The target is CRISPR-associated endoribonuclease Cas2.

Target sequence: MKNMRCIYVVYDIQDDGLRSNLANILLFYGLHRVQYSVFNGLISMEDKYNLLREINSLSIGKEDKIHIFDLCKNCMSNAIMIGKIDEGKEHIIF

Starting binder sequence: SEEFDEEDRREIRRMIRKLERFADYLEEEGSAEAMEALEDVRRGIRRMRRMRSAEDAESVLRYLARKFKDFLREDLGIEDEKEFEAFLAGDN

Predicted structure:
Amino acid sequence: MKNMRCIYVVYDIQDDGLRSNLANILLFYGLHRVQYSVFNGLISMEDKYNLLREINSLSIGKEDKIHIFDLCKNCMSNAIMIGKIDEGKEHIIF
Amino acid sequence: SEEFDEEDRREIRRMIRKLERFADYLEEEGSAEAMEALEDVRRGIRRMRRMRSAEDAESVLRYLARKFKDFLREDLGIEDEKEFEAFLAGDN
Repeated sequence: MKNMRCIYVVYDIQDDGLRSNLANILLFYGLHRVQYSVFNGLISMEDKYNLLREINSLSIGKEDKIHIFDLCKNCMSNAIMIGKIDEGKEHIIF
Repeated sequence: SEEFDEEDRREIRRMIRKLERFADYLEEEGSAEAMEALEDVRRGIRRMRRMRSAEDAESVLRYLARKFKDFLREDLGIEDEKEFEAFLAGDN
């Protein structure tokens, strides 16, 4: 049985490199971008745990914020999205 | 459009084939570090098969390159993401 979680990740990160790295992590775990700094999707409980570990290991700046919301299915099915998905172009320099 | 989707699908398939060759290399290498990377490479391939955007698929490559940076440098002499992409493009 898959224990799927619906999560939203909302962030405000100043450093371009760190911001791009977070986006790549979120994509790898199966989330998709719904706004410039907002990702959401369904992931397993195991993947949620591993994602949270990776996010906690980031060295975010003093002004940076990452909020993660675990939403029930009813809440998600009633969500209203207005407008186009904002897909900013971000490049990763390593 | 169908033409746009087909172009992205073609690029994604190319990236998947490159990662599959890398997975074969990792499986032959067999060290604990290589087997750890292999698990994530196979997950990345599964993610990319469900993607519609080549840009998103490239993000999977960037994630993998960052996560295994030390292994790539120390074991393969790969110093950065550009070298990793070139390594994947090689005919091994």

All structures and binding effects described here are predicted by computation, not measured at the bench.

Mutant R43K is predicted to bind more tightly than the starting design. In the binder's second helix, Arg43 rests against target Phe28 and forms a salt bridge with target Asp47. Lysine does both as well, keeping the positive charge on a slightly shorter, slimmer side chain, so these contacts do not explain the gain. This mutant becomes the template, the best design so far, on which further swaps are made and judged.

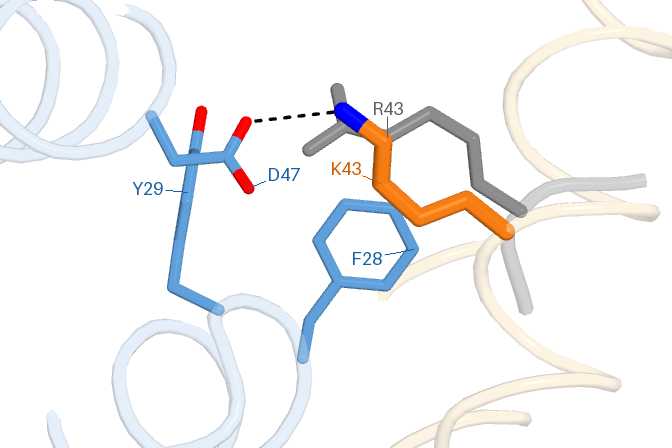
R43K beside target Phe28, Tyr29 and Asp47, with the old side chain in gray, the new one in orange and target residues in blue. Throughout, dashed lines are the polar contacts of just the one model drawn; the description keeps to bonds found in a majority of the models.

The computed binding call for E2Q is essentially no change. Binder Glu2, in the first helix, has no lasting contact with the target, and neither does the glutamine. Removing a charge here seems to matter little, and the template keeps Glu2.

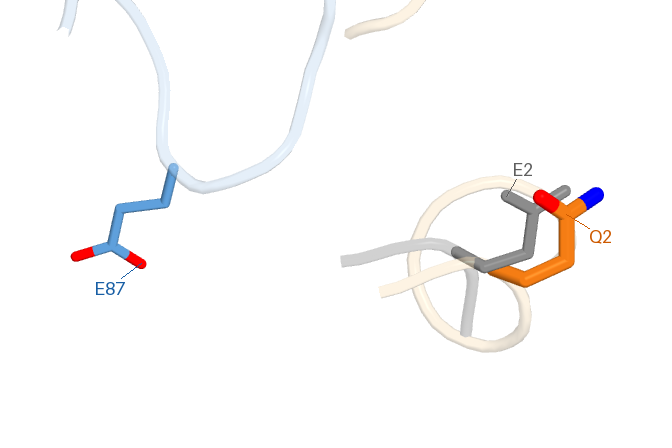
E2Q, shown with target Glu87.

The Y63I mutant is a far weaker binder than the template in the predictions. Tyr63, in the binder's third helix, lies against target Asn24, Ile25, Phe28 and Glu54 and hydrogen-bonds to Glu54. With isoleucine, the binder cannot be placed reliably on the target. The shorter, branched side chain has neither a ring nor a hydroxyl, so it probably cannot cover the same surface or reach the glutamate.

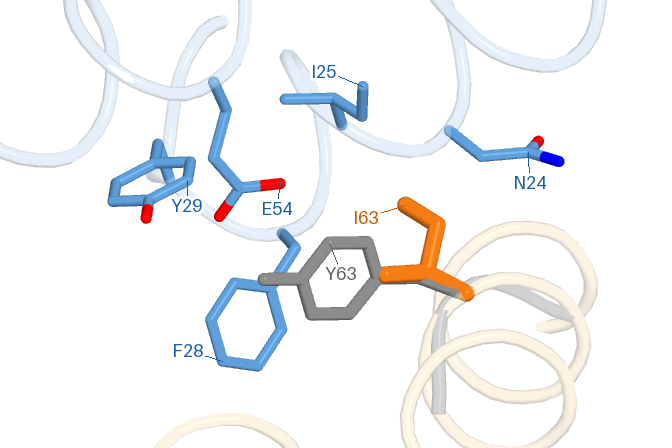
Y63I overlaid on the template's pose, with target Asn24, Ile25, Phe28 and Glu54.

Introducing Y63V+R66L sharply lowers predicted affinity. Valine offers even less than isoleucine in place of the tyrosine ring, while leucine replaces a third-helix arginine that touches target Asn21. No dependable bound arrangement emerges. Losing Tyr63 may be enough to explain this, but the two swaps are not separated.

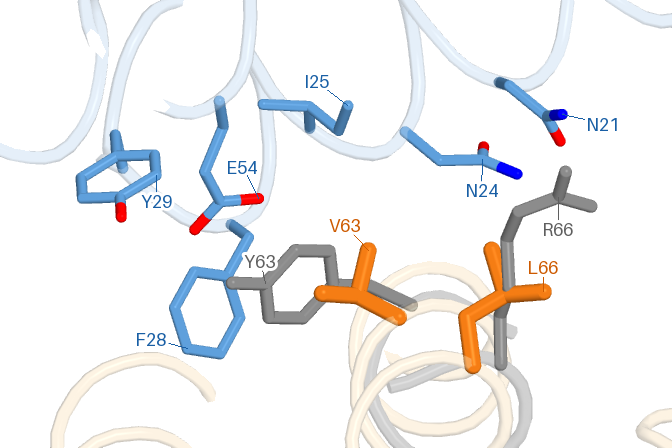
Y63V+R66L near target Asn21, Asn24, Ile25, Phe28 and Glu54.

Swap in Y63L and the binder is expected to end up much weaker, again with an uncertain position on the target. Leucine suits a helix better than isoleucine or valine does, yet it does not stand in for tyrosine. Hydrophobicity and helix preference appear insufficient at a site that combines nonpolar Ile25 and Phe28 with polar Asn24 and Glu54 on the target.

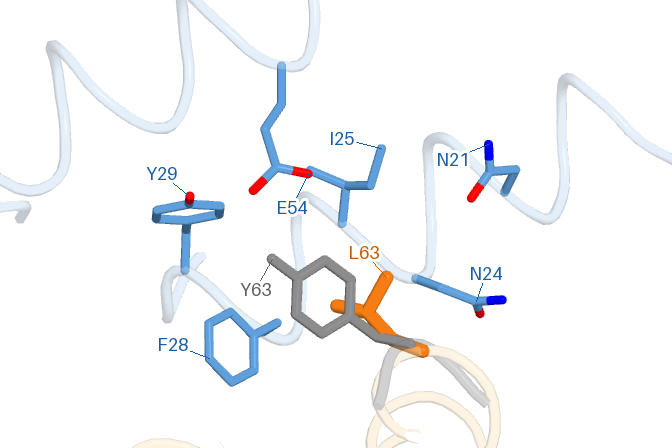
Y63L overlaid on the template's pose, with target Asn24, Ile25, Phe28 and Glu54.

Against the template, R47F+R52E loses heavily on predicted affinity. In the template, Arg47 of the binder's second helix hydrogen-bonds to the backbone of target Phe28, lies along Phe28, Tyr29 and Gly30, and forms a salt bridge with target Asp47. Binder Arg52, in a loop, only grazes target Glu87. The mutant has no well-defined docking. Phenylalanine can make neither polar bond, and Glu52 could repel Glu87, so both swaps may contribute.

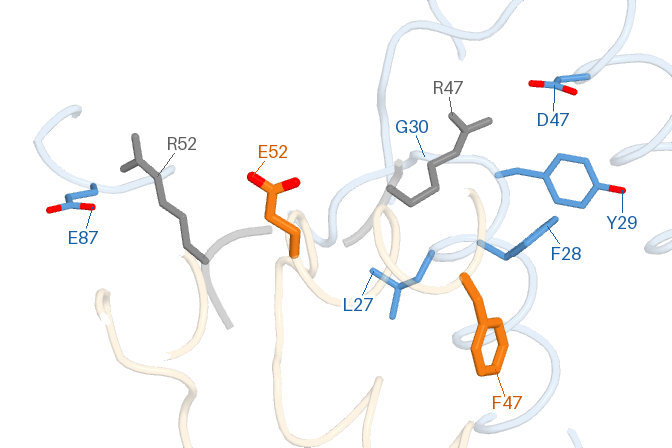
R47F+R52E overlaid on the template's pose, with target Phe28, Tyr29, Gly30, Asp47 and Glu87.

Mutant D56I+Y63N is predicted to bind far more loosely than the template. Asp56, in the binder's third helix, sits against target Leu27, which might seem a natural partner for isoleucine. Asparagine at 63 can hydrogen-bond, but is much shorter than tyrosine and lacks its broad face. The modelled placement is unreliable, and any effect of Ile56 cannot be told apart from the loss of the ring.

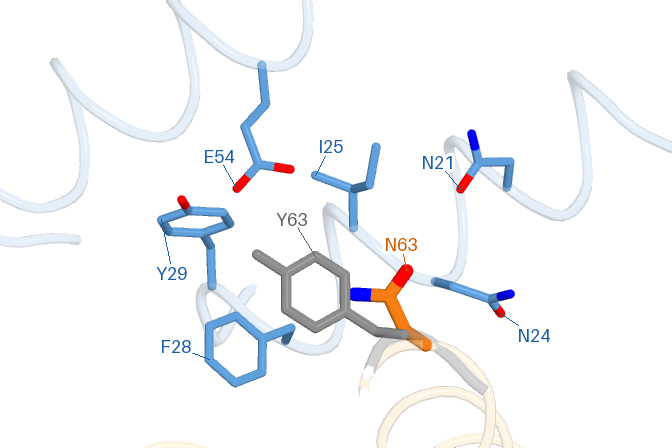
Y63N overlaid on the template's pose, with target Asn24, Ile25, Phe28 and Glu54.

The computed binding call for K43I is a large loss. Binder Lys43 meets target Phe28 and pairs its charged tip with target Asp47, whereas the isoleucine mutant finds no convincing place on the target. Isoleucine could in principle lie against the aromatic ring, but it cannot form the salt bridge that arginine and lysine share. That missing bond is a plausible cause.

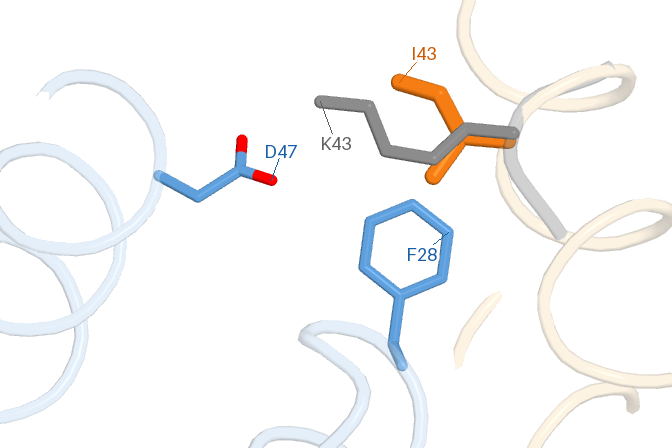
K43I overlaid on the template's pose, with target Phe28 and Asp47.

The D56I+Y63L mutant is modelled as a much weaker binder than the template. It trades the aspartate beside target Leu27 for a hydrophobic residue and gives up the tyrosine's hydrogen bond to target Glu54, and its bound position is unresolved. Y63L alone already fares very badly, so this shows only that Ile56 does not rescue it.

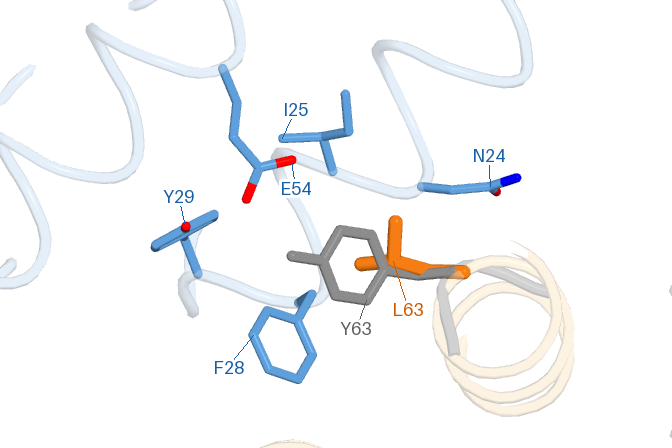
Y63L overlaid on the template's pose, with target Asn24, Ile25, Phe28 and Glu54.

Introducing D5E+Y63A cuts predicted affinity steeply and leaves no trustworthy model of the complex. Binder Asp5, in the first helix, has no persistent target contact, and glutamate preserves its charge. Alanine reduces the side chain at 63 to a methyl group. Given the other mutants at that position, this is the likelier cause, although the pair is tested together.

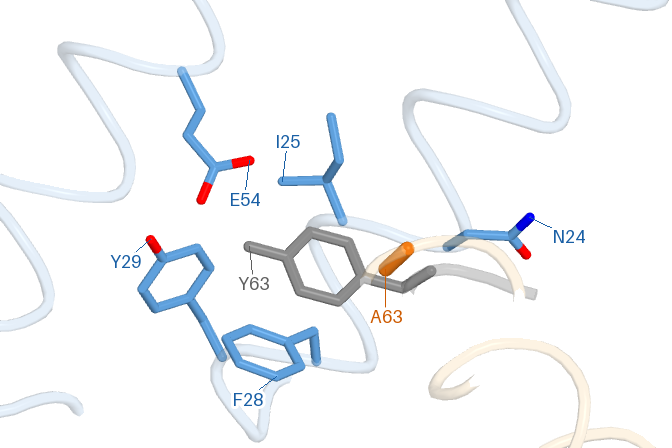
Y63A near target Asn24, Ile25, Phe28 and Glu54.

Swap in R47M and the binder comes out far weaker in the predictions, with no settled way of docking. Methionine is long and flexible like the stem of arginine, but it cannot donate a hydrogen bond to the backbone of target Phe28 or pair with target Asp47. This single swap suggests that the charged head of binder Arg47 matters, which also fits the result for R47F+R52E.

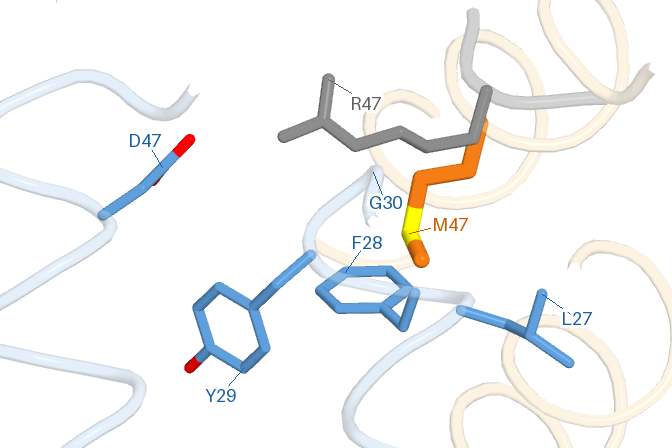
R47M overlaid on the template's pose, with target Phe28, Tyr29, Gly30 and Asp47.

Against the template, Y63K+R66E loses on computed affinity by a wide margin. Lysine at binder position 63 could in principle pair with target Glu54, but it has no flat ring to lay against Ile25 and Phe28. Glutamate at 66 reverses the charge next to target Asn21. The binder's placement is too uncertain to show any new salt bridge, and the loss cannot be divided between the swaps.

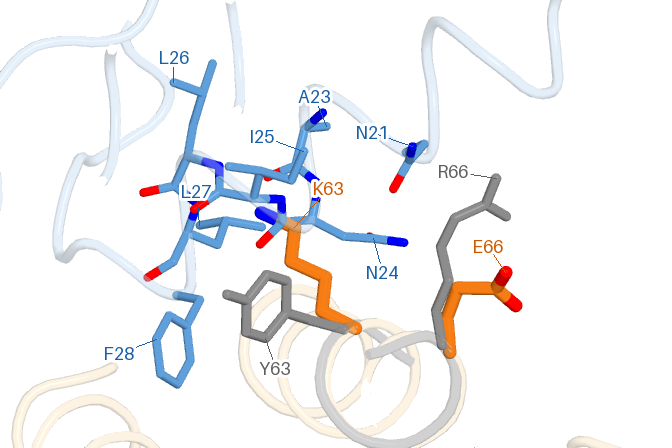
Y63K+R66E overlaid on the template's pose, with target Asn21, Asn24, Ile25 and Phe28.

Mutant K43L is expected to bind much more loosely than the template. As with isoleucine, the lysine's contacts with target Phe28 and Asp47 give way to a poorly defined complex. Two differently branched hydrophobic residues now fare alike, which points to lost charge or reach more than to poor helix preference. The template still carries only R43K.

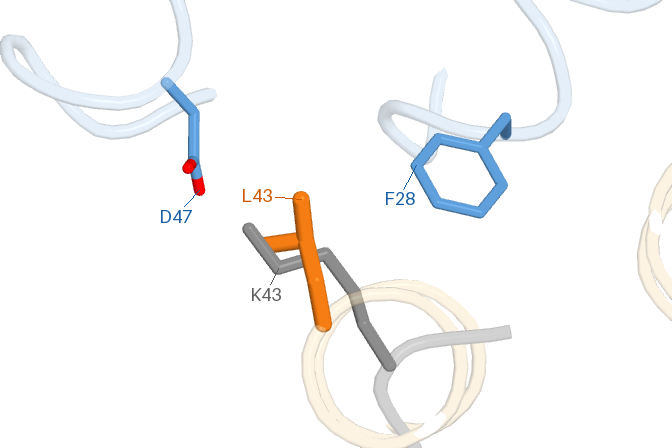
K43L beside target Phe28 and Asp47.

The computed binding call for S59G is a gain. Ser59, in the binder's third helix, hydrogen-bonds to target Asn24 and presses against Asn24 and Leu27. Glycine gives up that bond and only brushes the two residues, but neighboring binder Val60 now meets Leu27. Removing the side chain may let the helices sit closer, trading a polar bond for hydrophobic contact despite glycine's usual cost in a helix. S59G joins R43K in the template.

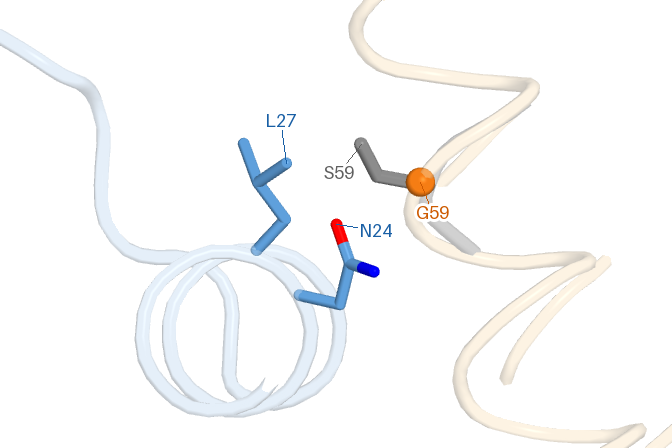
S59G beside target Asn24 and Leu27.

The F4E+D5E mutant is a stronger binder than the template, according to the predictions. Both positions are in the binder's first helix, and neither holds a steady target contact before or after. The binder does shift on the target, and its Lys67 regains a salt bridge with target Glu54 that the starting design also has. The effect thus appears indirect, with no clear route from these swaps to the shift, and neither can be credited alone. Both enter the template.

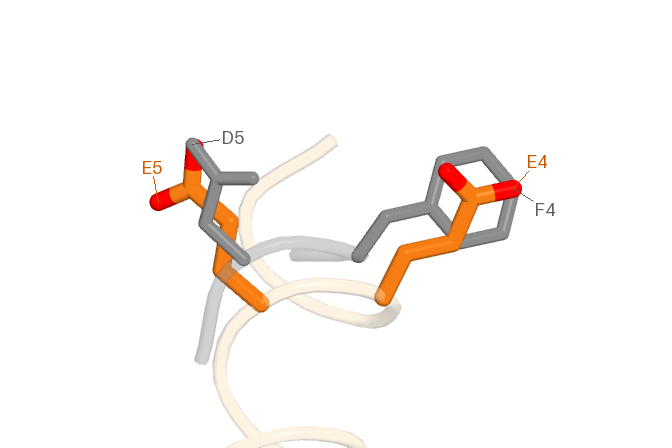
F4E+D5E, with no target residue close enough to be drawn.

Introducing D40S leaves predicted affinity about where it is. Asp40, in the binder's second helix, leans on target Phe28, while the smaller serine hardly reaches it. That contact and the negative charge seem to add little on balance. The template keeps Asp40.

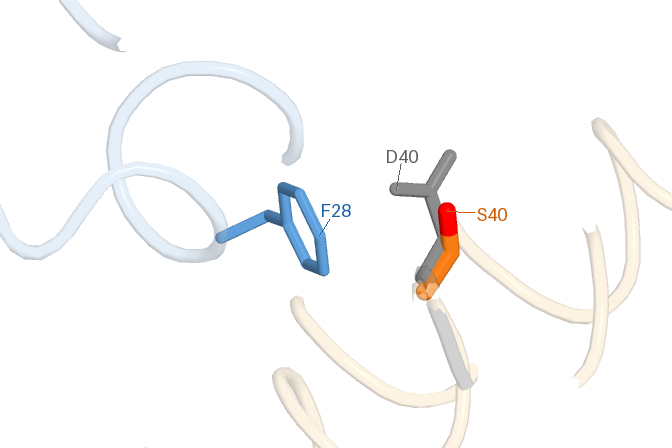
D40S beside target Phe28.

The best design overall carries F4E+D5E+R43K+S59G. It is predicted to bind far better than the starting design, and its interface is modelled with confidence.

Final binder sequence: SEEEEEEDRREIRRMIRKLERFADYLEEEGSAEAMEALEDVRKGIRRMRRMRSAEDAEGVLRYLARKFKDFLREDLGIEDEKEFEAFLAGDN

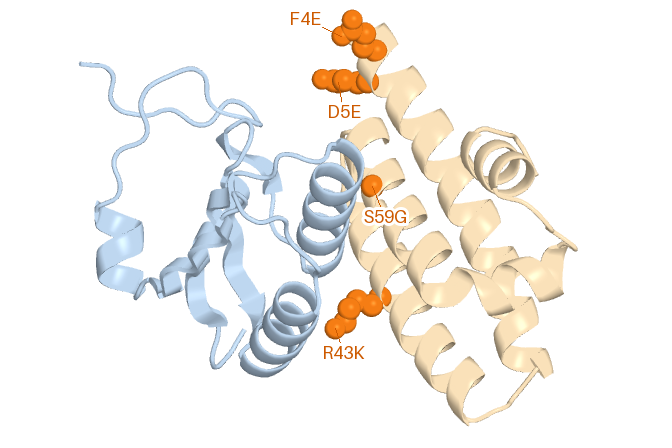
The whole final complex, with the target in pale blue, the binder in pale orange and the side chains that differ from the start as orange spheres.

The predictions favor a binder whose second and third helices close around target Phe28, which in the final model touches binder Asp40, Lys43, Arg47, Val60, Tyr63 and Leu64. They favor tyrosine at 63, with its ring across target Asn24, Ile25 and Phe28 and its hydroxyl bonded to Glu54. Other aromatic residues are untested there, so the shares of ring and hydroxyl remain open. Long, positive side chains are preferred facing target Asp47: lysine over arginine at binder position 43, and arginine at 47, where it also bonds to the backbone of Phe28. Binder Lys67 adds a salt bridge to target Glu54.

Near target Leu27, the predictions prefer glycine to serine at binder position 59, with Val60 and Asp56 making the contact. Position 40 accepts aspartate or serine, position 2 accepts glutamate or glutamine, and glutamates at 4 and 5 are favored as a pair, away from the interface. The swaps to avoid are hydrophobic residues at 43 or 47 and nonaromatic residues at 63, since every mutant carrying one shows a large predicted loss.